User: The target is a response regulatory domain-containing protein from Planctomycetota: MAIRIIVAEDHTLIRETLSKFLQQEEDLEVVGQAADGDAAMELTEQLQPDVVLMDVSMPPVLSGLEATRWICRTWPQVKVIALSMYANKPYVTEMLKAGARGYVLKDADFDELLSAIRTVAEGKTYVSSAVNVGAANGG

The starting binder is a nanobody: QVQLQESGGGLVQAGGSLRLSCAVSGITFSRAIMYWYRQAPGKQRELVAIIYNGGPEGYADSAKGRFTISRDNTKNTVYLQMDNLKPEDTAVYYCNAENSGGNYWGQGTQVTVSS

Here is the predicted structure of the unmutated complex.
């Protein structure tokens, strides 16, 4: 069975490009596309995907964080991967606290995104290596 | 210093072709998402094409089938091959690089398509 994915990204061209490339993988299926956090929550309820790719920079501000928190609280089986240009520790920490199981930089190699999706679908956590999530207490 | 330098713009008749280039320095090019935007007079800047490192490229509906984005990581350069140009493609074309360190813009190159 394919990993069922919702892509949440506000830029239509970027969202369609990501979706097209992901669908070329035989083990992946894009089942929905969302342009904002509200749509991501609605489609997640409707479609019950395995993974939601959540662009954290979607307007309005904090839309992606709040959608992640809601999705992860409401449907714990749904795994959220944050897509972000921000490597800053507070952004990463807040997304993981909200329940995201993955944090991938948008400038990463696309093969890294594929690996993150497969890793998170297995129930593991994935954080891009360029992001330093303070492993020490208090970070 | 991050620098993006577009070249290859100019005046061309409808149906013609141009190849835009954007040379990038001051960042790790292989870790940057590269974009081409354009801005026609009196219009908002619009995304025309995107290319990820090692992977997918995407195009606006207005560019599909006519434009090809590509990159050469050995030359730190992104290209936009524009074929079958139309007067409505007249715009300033901007190269844009994005990575975790920032978002960087070129100065733009004018493309003018005459009928």

Where do they meet?

Advisor: Numbering each chain sequentially, the binder's Leu47, Ile50 and Pro56 cover a hydrophobic helical patch formed by the target's Leu13, Ile14, Phe21 and Phe110. The binder's Ile33, Glu98 and Ser100 meet the target's loop residues Met85, Lys106 and Asp107. All structures and binding changes here are model predictions, not observations.

User: Taking this design as the template, what does Ile50→Val do?

Advisor: Predicted binding is about the same, so the template stands. The shorter CDR2 side chain keeps the target's Leu13 and trades Ile14 for Thr17, apparently an even exchange.

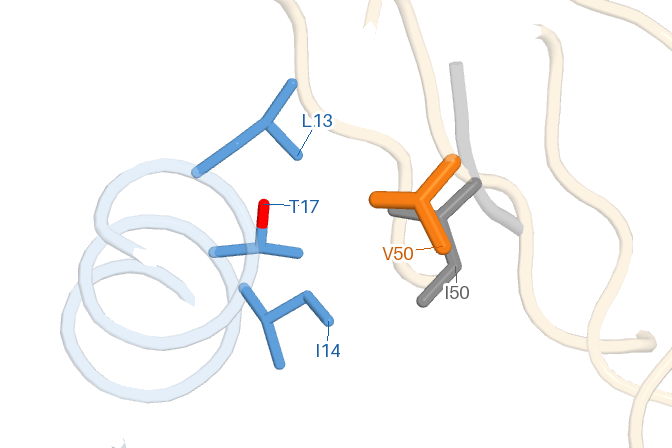
Ile50→Val beside Leu13, Ile14 and Thr17, with the old side chain gray, the new one orange and target residues blue. Throughout, dashed lines are the polar contacts of just the one model drawn; the text counts only contacts that most of the models share.

User: And Ile50→Ala, Glu98→Arg and Asn99→Leu together?

Advisor: This mutant is far less likely to bind, by the model, and has no reliable placement. Alanine may leave the target's Leu13 and Ile14 uncovered, while arginine reverses the charge beside its Met85, but no single change can be blamed.

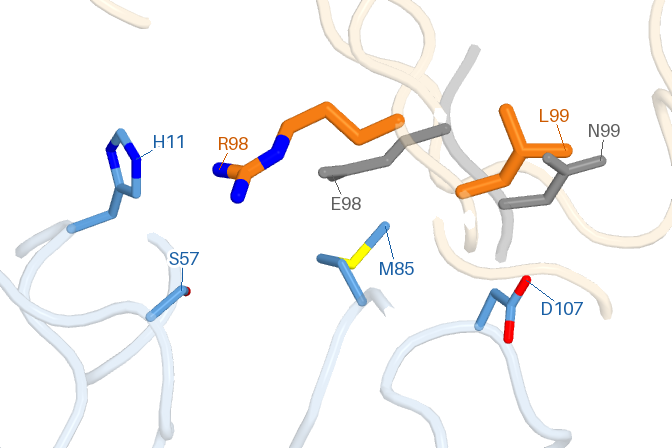
Glu98→Arg and Asn99→Leu near the target's Met85 and Asp107.

User: What about Tyr52→Phe?

Advisor: It is predicted to improve binding and becomes the template. Tyrosine only grazes the target, whereas phenylalanine settles against its Thr17 and Leu18. The binder's Asn53 also gains a backbone-to-backbone hydrogen bond with the target's Phe110. Shedding the hydroxyl probably suits this largely nonpolar spot.

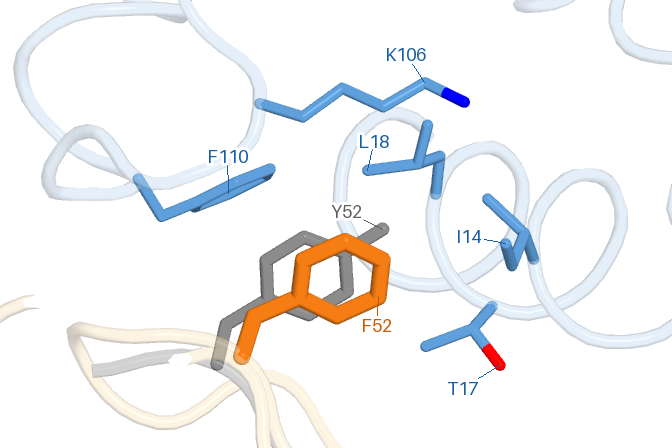
Tyr52→Phe among the target's Ile14, Thr17, Leu18, Lys106 and Phe110.

User: Next, Ile50→Phe, Pro56→Tyr and Gly58→Gln?

Advisor: The combination is computed to be highly unfavorable and is dropped. With no trustworthy complex, the cause is uncertain, though three larger side chains could crowd the target helix running from Leu13 to Phe21.

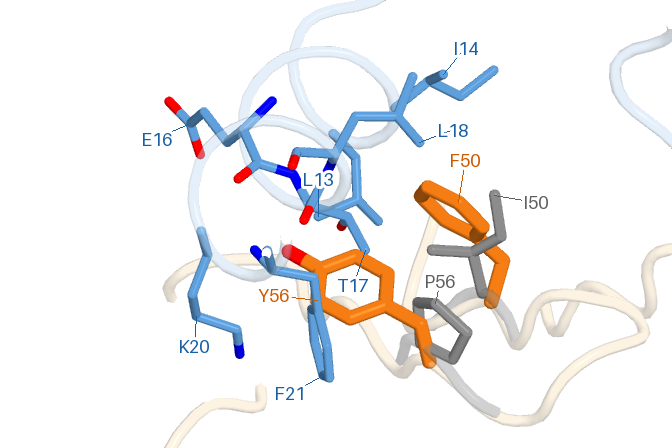
Ile50→Phe and Pro56→Tyr, laid onto the template's pose, near the target's Leu13, Thr17 and Phe21.

User: How does Tyr59→Val fare?

Advisor: It is a better predicted binder and takes over as the template. Either side chain merely brushes the target's Leu13. Elsewhere, the binder's Ile50 gains contact with Thr17, while its Asp61 nears the target's like-charged Glu16. These contacts don't clearly explain the gain.

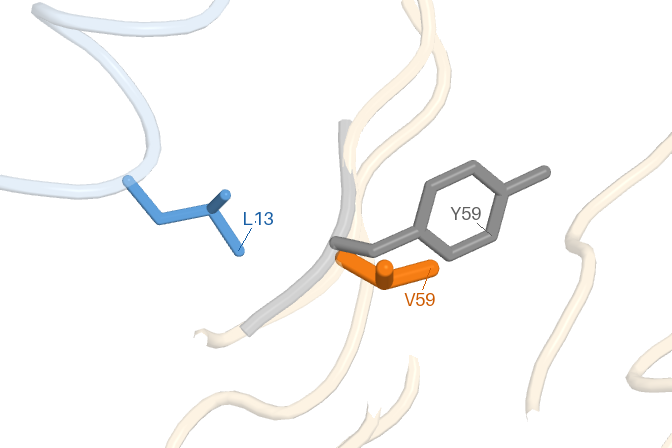
Tyr59→Val beside the target's Leu13.

User: Suppose Pro56→Leu and Glu57→Thr come with Val59→Tyr?

Advisor: They are predicted to impair binding severely, so the template stays. The binder's Pro56 and Glu57 normally lie against the target's Phe21, with Glu57 also making a backbone hydrogen bond to Lys20. The mutant cannot be placed confidently; it may disturb that stretch, and it also undoes the previous gain.

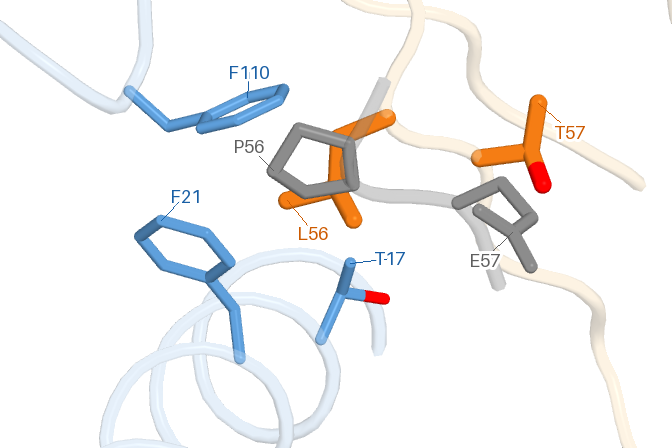
Pro56→Leu and Glu57→Thr near the target's Thr17, Phe21 and Phe110.

User: And Pro56→Phe alone?

Advisor: That is computed to be unfavorable and is not kept. The ring retains the target's Phe21 and Phe110 and adds Thr17, and the binder's Tyr35 reaches Ile14. However, the binder's Asn53 loses its contacts with Ala108 and Asp109 and its hydrogen bond to Phe110. Extra bulk may push the loop away.

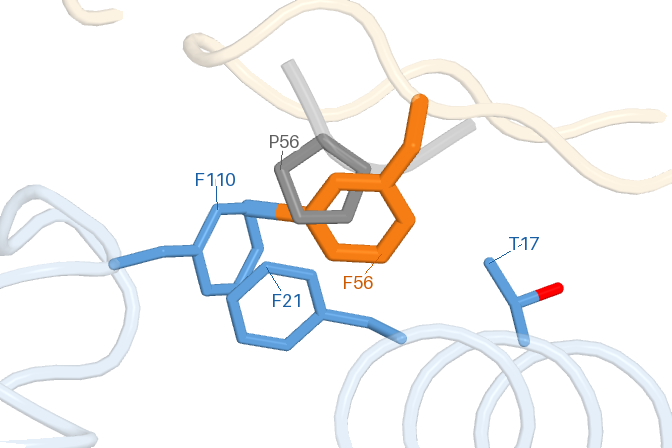
Pro56→Phe against the target's Thr17, Phe21 and Phe110.

User: What does Ile50→Val do on the current template?

Advisor: Again the prediction hardly moves, and isoleucine stays. Valine keeps the target's Leu13 and Thr17 but releases Ile14, which the binder's Leu47 picks up, perhaps compensating.

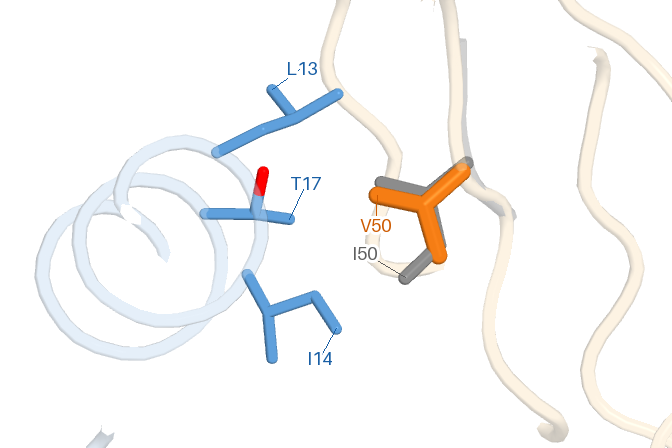
Ile50→Val beside the target's Leu13, Ile14 and Thr17.

User: What if Ile50→Val joins Tyr35→Gln and Gly58→Ala?

Advisor: The result is a much poorer predicted binder, without a dependable pose, and is discarded. Since valine alone is tolerated, suspicion falls on the other changes. Glutamine puts a polar group near the target's Ile14, and alanine adds a methyl where glycine skims the helix.

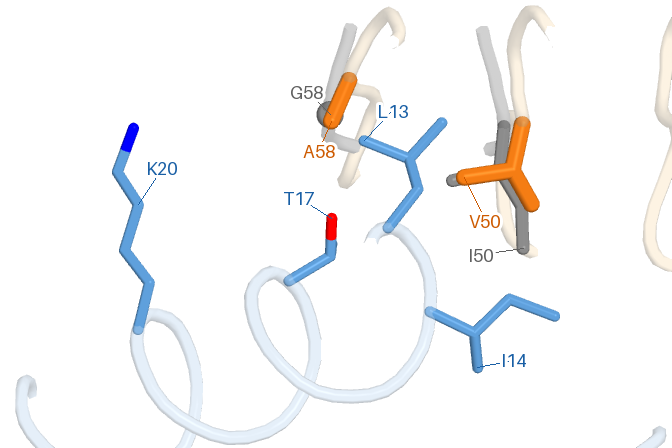
Ile50→Val and Gly58→Ala near the target's Leu13, Ile14, Thr17 and Lys20.

User: How about Gly55→Arg?

Advisor: By the model, it is less likely to bind, so glycine remains. Arginine lies against the target's Phe21 and Phe110 and forms salt bridges with Glu25 and Asp111. Yet the binder's Asn53 loses Ala108 and the Phe110 hydrogen bond, and its Asn99 loses Asp107. Those losses seem to outweigh the new charge pairs.

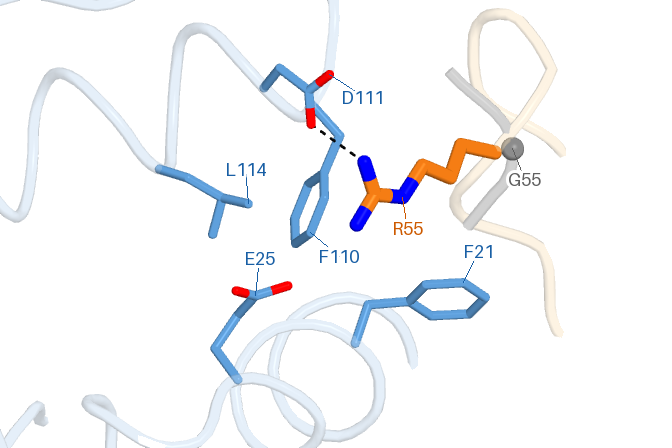
Gly55→Arg among the target's Phe21, Glu25, Phe110 and Asp111.

User: And Arg31→Thr, Ile50→Val and Ser100→Thr?

Advisor: Together they are computed to be favorable, and all enter the template. In CDR3, Thr100 keeps the backbone hydrogen bond to the target's Asp107 and adds contact with Met85 and Leu105, plausibly through its extra methyl. Val50 releases the target's Ile14, which the binder's Tyr35 takes up. The binder gives up Arg31's salt bridge and Asn99's contact, both with Asp107. Valine alone makes little predicted difference, but neither threonine is isolated.

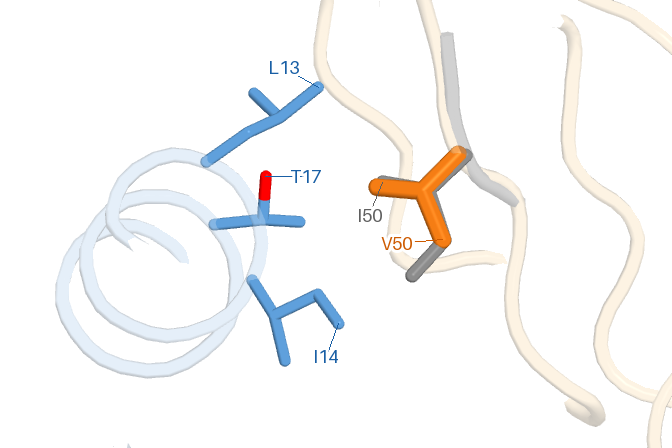
Ile50→Val near the target's Leu13, Ile14 and Thr17.

User: What happens with Pro56→Trp, Gly58→Val and Asn99→Val?

Advisor: Binding is predicted to be greatly impaired, and the template is retained. No convincing complex emerges. Tryptophan and valine may overfill the space along the target's helix, though the CDR3 change could contribute too.

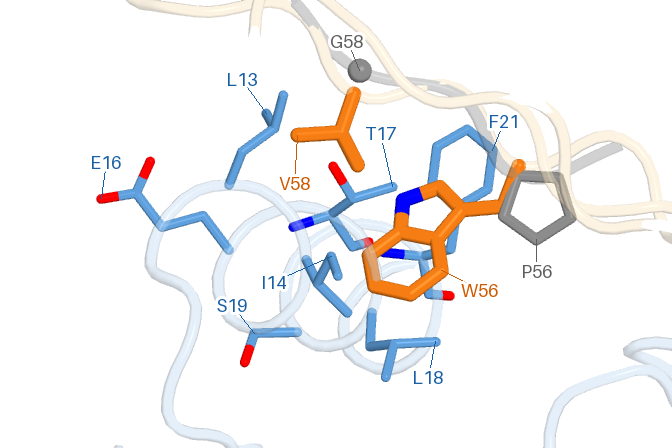
Pro56→Trp and Gly58→Val, laid onto the template's pose, near the target's Leu13, Thr17 and Phe21.

User: And Thr31→Lys?

Advisor: It is computed to be roughly neutral, so threonine stays. Both CDR1 side chains make only glancing contact with the target's Asp107, and lysine does not restore the salt bridge.

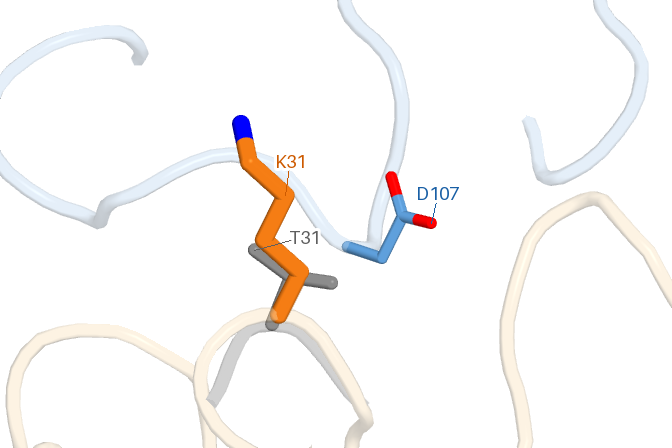
Thr31→Lys near the target's Asp107.

User: What about Val50→Arg, Phe52→Tyr and Asn53→Leu?

Advisor: This mutant is a far poorer predicted binder and is set aside. Its pose is unreliable, leaving several suspects. Arginine brings charge to the target's Leu13, tyrosine restores the less favored hydroxyl, and leucine's side chain cannot replace Asn53's hydrogen bond to the target's Asp107 backbone.

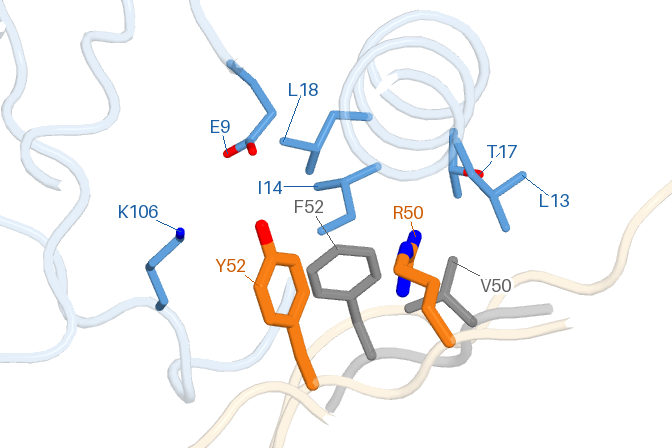
Val50→Arg and Phe52→Tyr near the target's Leu13, Ile14, Thr17 and Leu18.

User: And Pro56→Met?

Advisor: The model makes it less likely to bind, so proline stays. Methionine adds the target's Leu18 to Phe21 and Phe110, but the binder's Asn53 loses the same contacts as with phenylalanine here. Proline's compact, rigid ring probably holds the loop in shape.

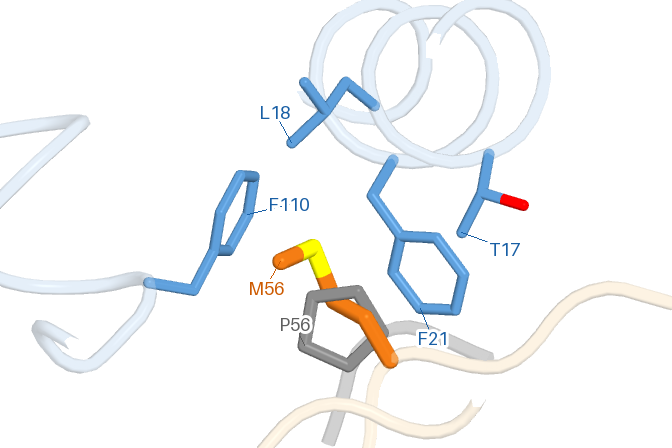
Pro56→Met among the target's Thr17, Leu18, Phe21 and Phe110.

User: Which design is best overall?

Advisor: The template carrying Arg31→Thr, Ile50→Val, Tyr52→Phe, Tyr59→Val and Ser100→Thr is a far better predicted binder than the start, with a confidently modelled interface. Its sequence is: QVQLQESGGGLVQAGGSLRLSCAVSGITFSTAIMYWYRQAPGKQRELVAVIFNGGPEGVADSAKGRFTISRDNTKNTVYLQMDNLKPEDTAVYYCNAENTGGNYWGQGTQVTVSS

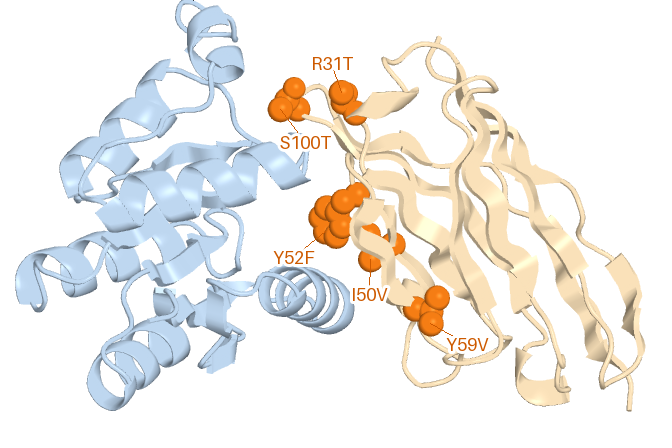
The final complex, with the target pale blue, the binder pale orange and side chains that differ from the start as orange spheres.

User: So what does this target want?

Advisor: The predictions favor nonpolar cover over the target's Leu13, Ile14, Thr17 and Leu18, supplied by the binder's Tyr35, Leu47, valine or isoleucine at 50, and Phe52. They favor Pro56 against the target's Phe21 and Phe110, with the binder's Asn53 hydrogen-bonded to the Asp107 and Phe110 backbones. The binder's Ile33, Glu98 and Thr100 complete the interface around the target's Met85 and Leu105 to Asp107. Valine is preferred to tyrosine at binder position 59, and position 31 needs no positive charge.

The predictions disfavor bulky replacements at binder positions 55 and 56, where new contacts come at Asn53's expense. Replacing Gly58 also looks risky, though that evidence comes only from combined changes.